# A nanobody on the helical face of toxin HigB-1

The nanobody covered a largely helical surface of HigB-1, a toxin from Pseudomonadota. This surface was a hydrophobic patch bordered by prolines, with an arginine on one side and a lysine on the other.

Target: MAIQSFSCPDTEELFTTGKNARFANIRDVAIRKLTQLDAAPTVVFMKMPPGNDLKFYDGAWHVRIKQQWRLIFKWGDAGPYDVRIDDPH

Starting nanobody: QVQLQESGGGLVQPGGSLRLSCAASGRTLDDYLVSWFRQAPGKEREFVAVAVLSVDVSFYADSVQGRFTVSRDDAKNTVYLQMNSLKPEDTAVYYCAIVPLTAEDLDYMYWGQGTQVTVSS

Folding the sequences together gives this model.
């Protein structure tokens, strides 16, 4: 289901343009995970690959991108929303 | 309860094609997240593809994107992995695996026994 909204302008820029300075060192992996999320028919789809390490905590789903970087999102009836990439700590 | 039977592996030359089958009994595959994995000698098992068959959505590892395709035969409760443009690096034992779409984690994953694919001149 298509991504319904972003809660991070940098993440939206990366997804829509393919470039963003904040995410330059994780760019290719981050775009792949965003592309998977945009196509996902259910959140369970994000359990694969297992390295996604899909977890729910603090009111949101988390998918591992690389090192400390996470793809963070909520899931509603229309699909993923409030999507952002962050290094949460 | 649910049984998975893989077939279709073999020896093929580089650039060749194979179609692997994973036949399920006991449960319809529509209720499962269906995946393919592979394991080469001395390496960890690696992800190949994932699909939700009821809505025909799939996602592939970078190494196989554009060469491998998941498909199904509803009448036979069977999922396929069509492998084209095969390379020596694709040599591995291939496994199908399923987890219920309602599962909270991967602890409920069921695995087939595997089928050997060898890509060699």
């Amino acid at each position: 289901m298509a991504i319904q909204s972003f809660s991070c302008p940098d993440t939206e820029e990366l997804f829509t343009t393919g470039k963003n300075a904040r995410f330059a060192n994780i760019r290719d992996v981050a775009i792949r995970k965003l592309t998977q999320l945009d196509a996902a028919p259910t959140v369970v789809f994000m359990k694969m690959p297992p390295g996604n390490d899909l977890k729910f905590y603090d009111g949101a789903w988390h998918v591992r991108i690389k090192q400390q970087w996470r793809l963070i999102f909520k899931w509603g009836d229309a699909g993923p929303y409030d999507v952002r990439i962050d290094d949460p700590h | 309860q649910v049984q998975l039977q893989e077939s279709g592996g073999g020896l093929v030359q580089p650039g060749g094609s194979l179609r692997l089958s994973c036949a399920a009994s006991g449960r319809t595959l529509d209720d499962y997240l269906v995946s393919w994995f592979r394991q080469a000698p001395g390496k960890e098992r690696e992800f190949v593809a994932v699909a939700v068959l009821s809505v025909d959505v799939s996602f592939y590892a970078d190494s196989v994107q554009g060469r491998f395709t998941v498909s199904r035969d509803d009448a036979k409760n069977t999922v396929y992995l069509q492998m084209n443009s095969l390379k020596p690096e694709d040599t591995a034992v291939y496994y199908c695996a399923i987890v219920p779409l309602t599962a909270e984690d991967l602890d409920y994953m069921y695995w087939g026994q595997g089928t050997q694919v060898t890509v060699s001149s």

The structures, and all gains, losses and neutral effects described here, were computational estimates rather than measurements. Each design was built on, and compared with, the best one so far, called the template. Residues are numbered sequentially along each chain, without an antibody numbering scheme.

## CDR2 and the surrounding loops

The first design combined S58P and V99I. Binder Ser58 had grazed target Phe45, while Val99 had no steady contact. In a word, the predicted binding was worse, and by a wide margin. Ile99 reached target Lys47, but Pro58 touched nothing consistently, and binder Asp62 stopped packing against target Arg32. Proline may have distorted the CDR2 backbone, although its effect was not isolated.

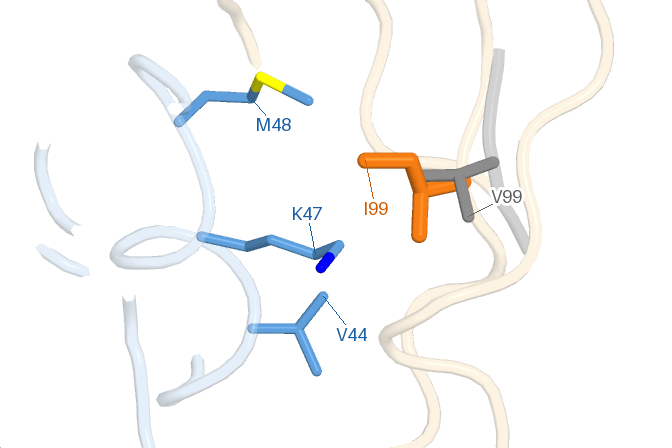
V99I beside target Val44, Lys47 and Met48, with the old side chain gray, the new one orange and target residues blue. Throughout, dashed lines are the polar contacts of just the one model drawn; the discussion ignores those that don't recur across predictions.

V52N and V57I replaced two binder valines that both rested on target Pro41 and Phe45. With this pair, affinity was expected to fall sharply. The model found no reliable binding position. A polar amide or an extra methyl group may have fitted poorly against these rings.

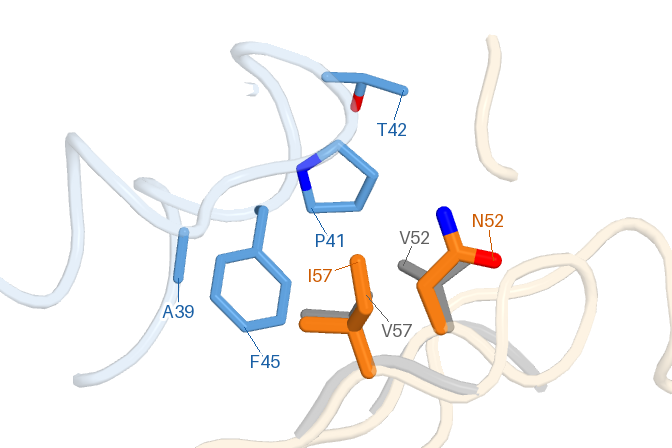
V52N and V57I, overlaid on the template's pose, near target Ala39, Pro41, Thr42 and Phe45.

V50I enlarged a binder valine that lay against target Phe45 and Met48. The predicted affinity trailed far behind the template's. Ile50 kept both partners, but binder Phe59 lost target Pro49, suggesting that there was little room for even one more carbon.

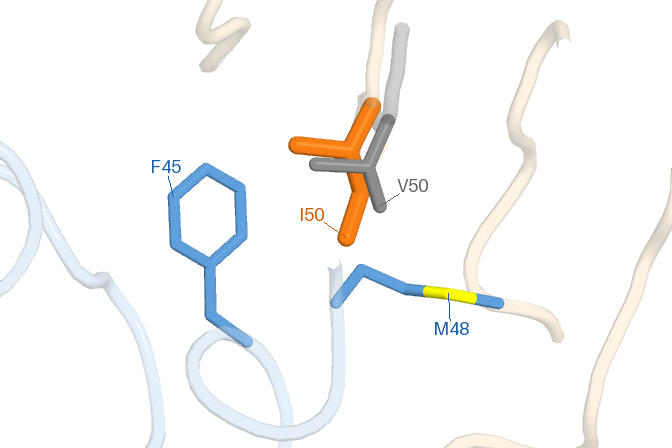
V50I with target Phe45 and Met48.

L33E and V50L changed binder Leu33, which covered target Val44 and Phe45, together with Val50, the partner of target Phe45 and Met48. Following these mutations, the modelled complex showed severely impaired binding. No dependable pose emerged. Burying a charge is costly, and leucine may have crowded position 50 as isoleucine seemed to.

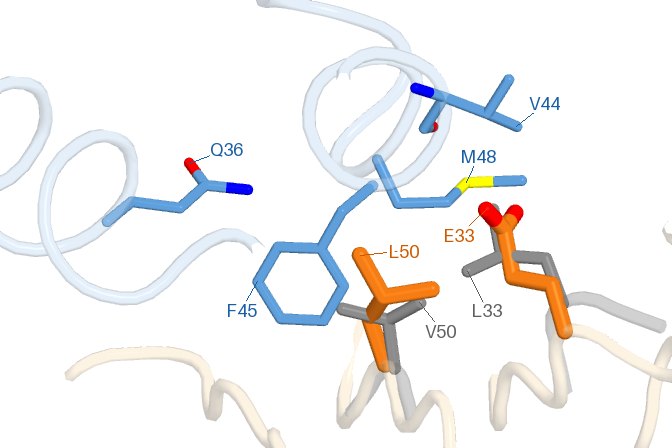
L33E and V50L, overlaid on the template's pose, near target Gln36, Val44, Phe45 and Met48.

S58P was next paired with E104V. Binder Ser58 had brushed target Phe45, and Glu104 had made a backbone hydrogen bond to target Lys47. The prediction could be summed up as much worse. The binder could not be placed with confidence. Valine could in principle make the same backbone bond, so altered loop shape was one possible cause.

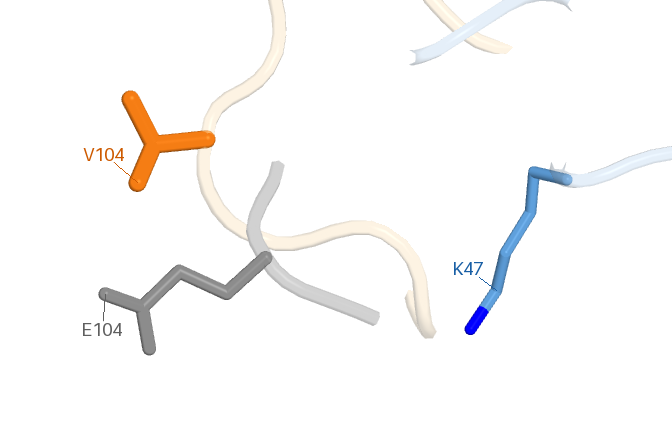
E104V beside target Lys47.

V52N and E104D altered binder Val52, on target Pro41 and Phe45, and Glu104, whose backbone bonded to target Lys47. Affinity for the target was expected to decrease. Asn52 retained only Pro41, and Asp104 had no steady partner, so either lost contact could have mattered.

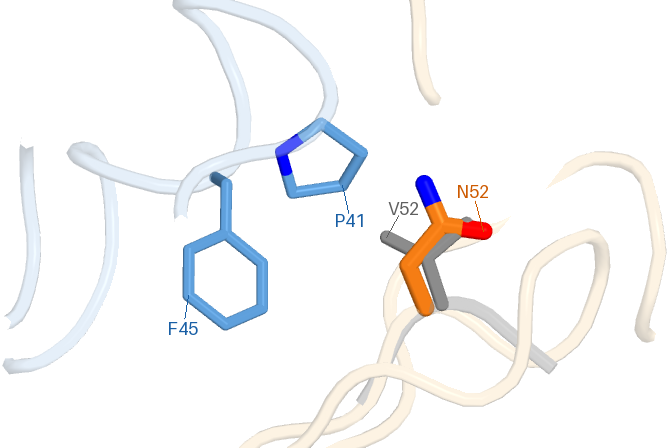
V52N with target Pro41 and Phe45.

L33I and S58R replaced binder Leu33, on target Val44 and Phe45, and Ser58, which skimmed Phe45. The computed affinity fell short of the template's. Ile33 kept both partners, while Arg58 found none. Binder Val57 shifted from target Pro41 to Ala39, hinting at a less favorable seating of CDR2.

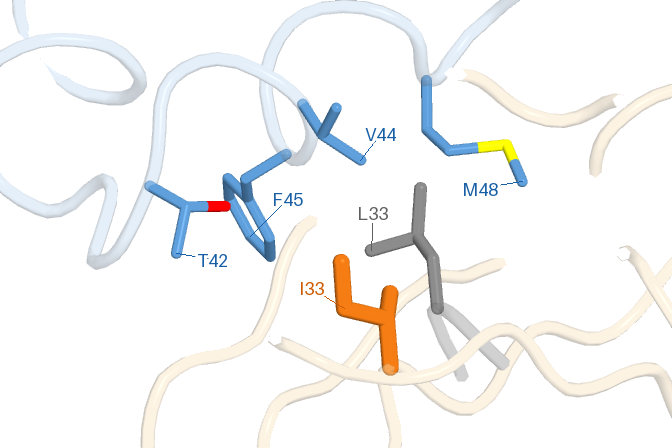
L33I among target Thr42, Val44, Phe45 and Met48.

## The flanks of the hydrophobic patch

F59W and A103Y enlarged two binder residues. Phe59 had packed against target Arg32, Gln36, Phe45 and Pro49, while Ala103 had only grazed target Val44 and Lys47. The complex showed improved binding in the prediction, and this design became the template. Trp59 exchanged Pro49 for target Thr35, and Tyr103 reached target Trp61. Both rings plausibly buried more surface, but their contributions could not be separated here.

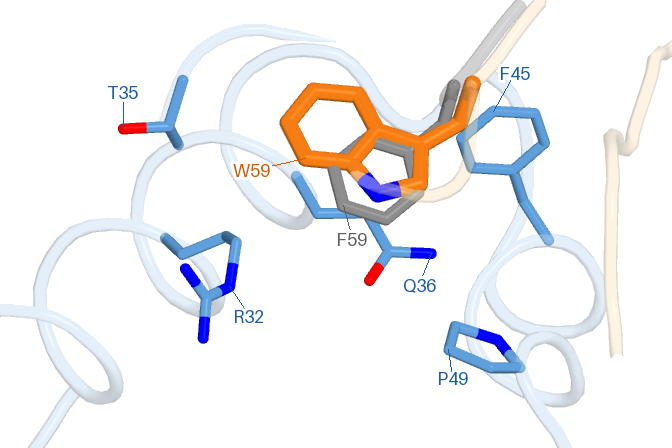
F59W with target Arg32, Thr35, Gln36, Phe45 and Pro49.

## The surface around target Val44

L33R put a charge in place of the binder leucine covering target Val44 and Phe45. The predicted verdict was far worse. No credible pose remained. A long, positive side chain was probably ill suited to this nonpolar surface, especially near target Lys47.

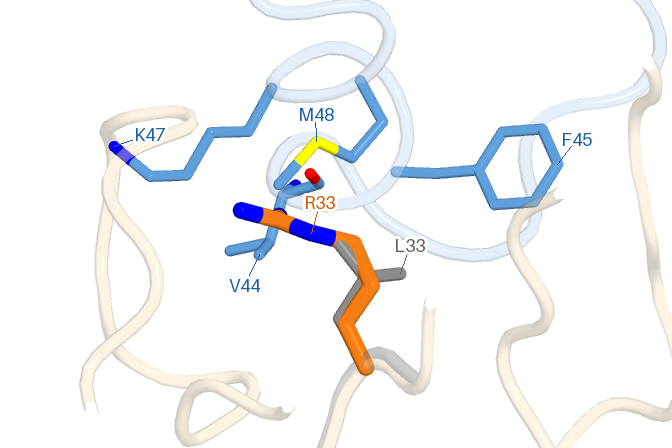
L33R, overlaid on the template's pose, near target Val44, Phe45, Lys47 and Met48.

S58N and L101Y changed two light contacts, binder Ser58 with target Phe45 and binder Leu101 with target Thr42 and Val44. With these mutations, affinity was expected to drop. Asn58 still only brushed Phe45, and Tyr101 settled against Thr42. The contacts did not explain the decline.

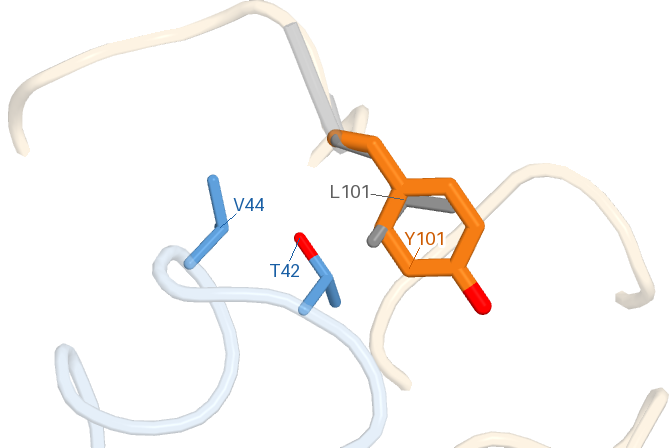
L101Y beside target Thr42 and Val44.

L33V and V52L shortened binder Leu33, on target Val44 and Phe45, and lengthened Val52, on target Pro41 and Phe45. The modelled affinity lagged behind the template's. Val33 kept only Val44, and Leu52 only Pro41. Both had let go of Phe45, suggesting that shape mattered as well as hydrophobicity.

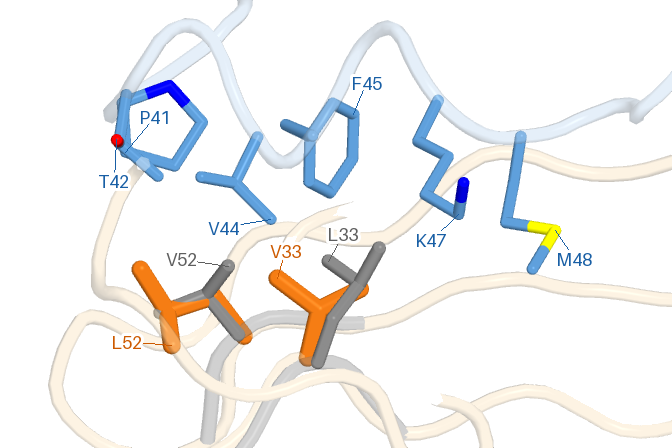
L33V and V52L with target Pro41, Thr42, Val44, Phe45, Lys47 and Met48.

L106K replaced a binder leucine that, in this template, touched target Val44, Lys47 and Trp61 and made a backbone hydrogen bond to Lys47. Afterward, the complex showed essentially unchanged binding in the model, and the template was kept. Lys106 had no steady contact, while binder Leu33 picked up target Lys47. That adjustment may have compensated, or Leu106 may have contributed less than its contacts implied.

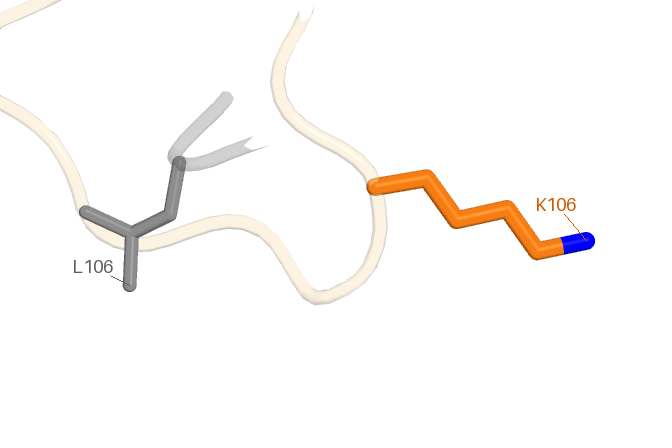
L106K, with the template overlaid on the new pose and no target residue close enough to draw.

L33Q and L106Y changed binder Leu33, on target Val44 and Phe45, and Leu106, on target Val44, Lys47 and Trp61. In a word, the computed result was worse. Gln33 still packed against both partners and hydrogen-bonded to their backbone, while Tyr106 kept only Val44. The new bonds may not have repaid the cost of burying an amide, though the tyrosine could also have been responsible.

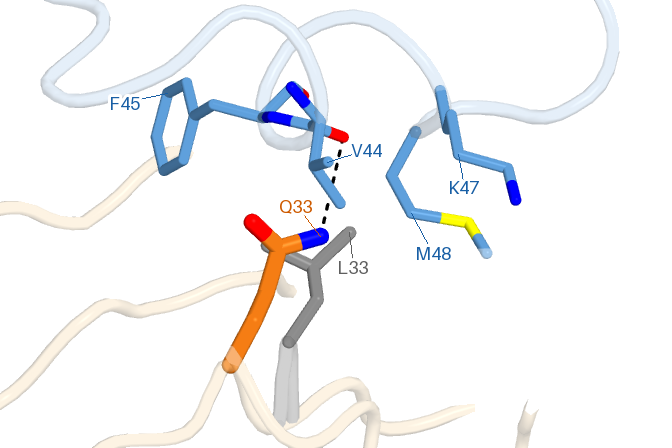
L33Q with target Val44, Phe45, Lys47 and Met48.

## The margins of the interface

S35T added a methyl group to a binder serine that barely reached target Met48. Affinity was expected to stay about the same, so the mutation was not carried forward. Thr35 did pack against Met48, but the added contact was apparently too small to matter.

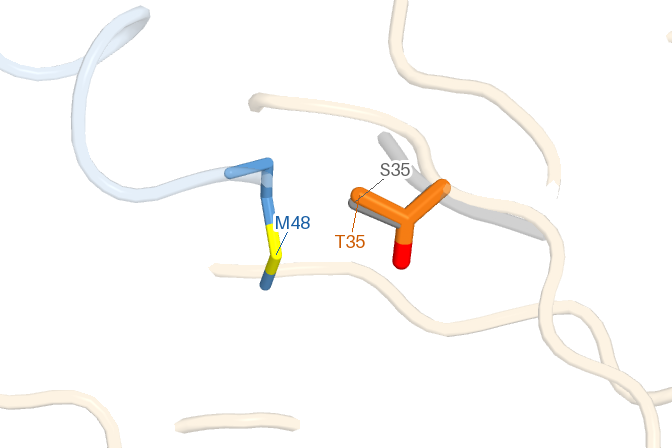
S35T beside target Met48.

D56P replaced a binder aspartate in CDR2 that had no steady target contact. The predicted affinity roughly equalled that of the template, which was retained. Pro56 also stayed clear of the target, and the loop seemed to tolerate its rigidity.

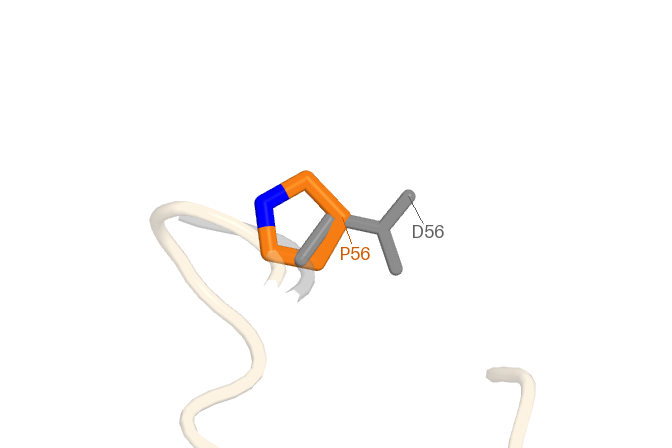
D56P, with no target residue close enough to draw.

Y103I replaced the binder tyrosine resting on target Trp61. Following this mutation, the modelled complex showed improved binding, and it became the template. Ile103 kept Trp61 and added target Val43. A compact, branched side chain probably fitted between them better than a flat ring.

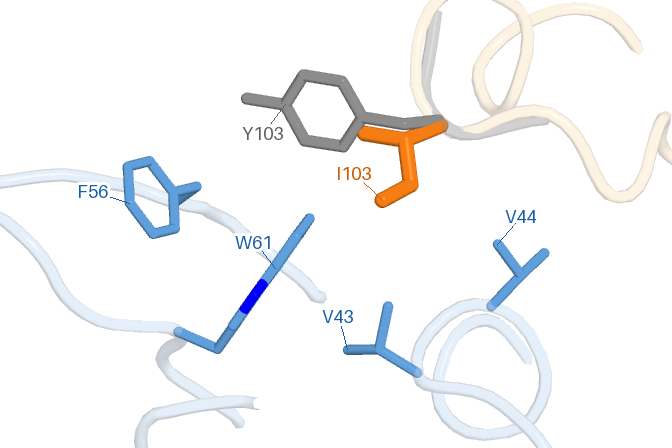
Y103I with target Val43, Val44, Phe56 and Trp61.

I103A trimmed that binder isoleucine, packed against target Val43 and Trp61, back to the original alanine. The predicted binding was, in a word, worse. Ala103 made no steady contact, and binder Asp107 lost its salt bridge to target Lys47. Since only one residue had changed, this suggested that Ile103 both supplied packing and helped position CDR3.

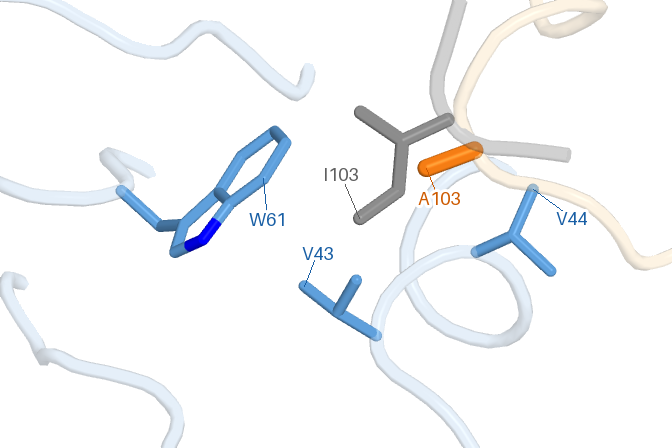
I103A near target Val43, Val44 and Trp61.

S58T and W59F changed binder Ser58, which grazed target Phe45, and Trp59, which lay against target Arg32, Thr35, Gln36 and Phe45. With this pair, affinity was expected to decrease. Thr58 still barely met Phe45, while Phe59 regained target Pro49 but lost Arg32 and Thr35. The larger indole may have covered the helix better, although the threonine's effect was not separated out.

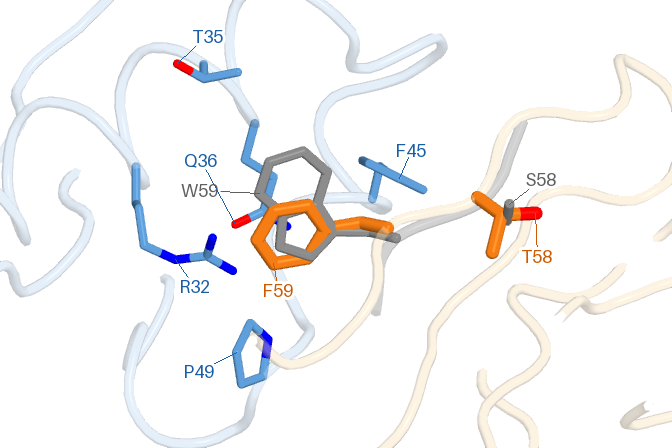
W59F and S58T with target Arg32, Thr35, Gln36, Phe45 and Pro49.

## What the target wants from a binder

The best design came from F59W and A103Y followed by Y103I, leaving Trp59 and Ile103 as the only differences from the start. It had a confidently modelled interface and was predicted to bind far better than the starting nanobody.

Final nanobody: QVQLQESGGGLVQPGGSLRLSCAASGRTLDDYLVSWFRQAPGKEREFVAVAVLSVDVSWYADSVQGRFTVSRDDAKNTVYLQMNSLKPEDTAVYYCAIVPLTIEDLDYMYWGQGTQVTVSS

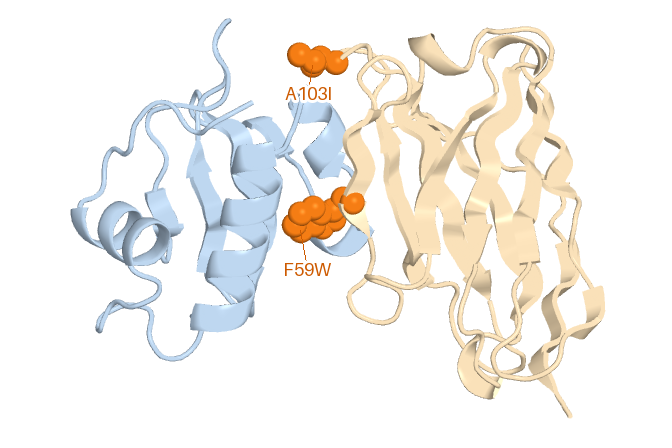
The whole final complex, with the target pale blue, the binder pale orange and the side chains that differ from the start as orange spheres.

The predictions favored a close-fitting hydrophobic center. Binder Leu33 and the valines at 50, 52, 55 and 57 covered target Pro41, Val44, Phe45 and Met48, while binder Phe37, Phe47 and Met109 enclosed the stretch from target Met48 to Pro50.

On the flanks, they favored a branched hydrophobic residue at binder position 103, reaching target Val43 and Trp61, and, less certainly, tryptophan at 59 against the helix. Binder Asp62 and Asp107 supplied negative charges for target Arg32 and Lys47, respectively. Binder positions 35, 56 and 106 each tolerated a substitution without predicted gain.

The predictions argued against charge at binder position 33, extra bulk at 50 and shrinking 103 to alanine. Every design that altered binder Val52, Ser58 or Glu104 also fared worse, though always with a second mutation present. Overall, they favored preserving the fit around target Phe45 and extending hydrophobic contact at the edges.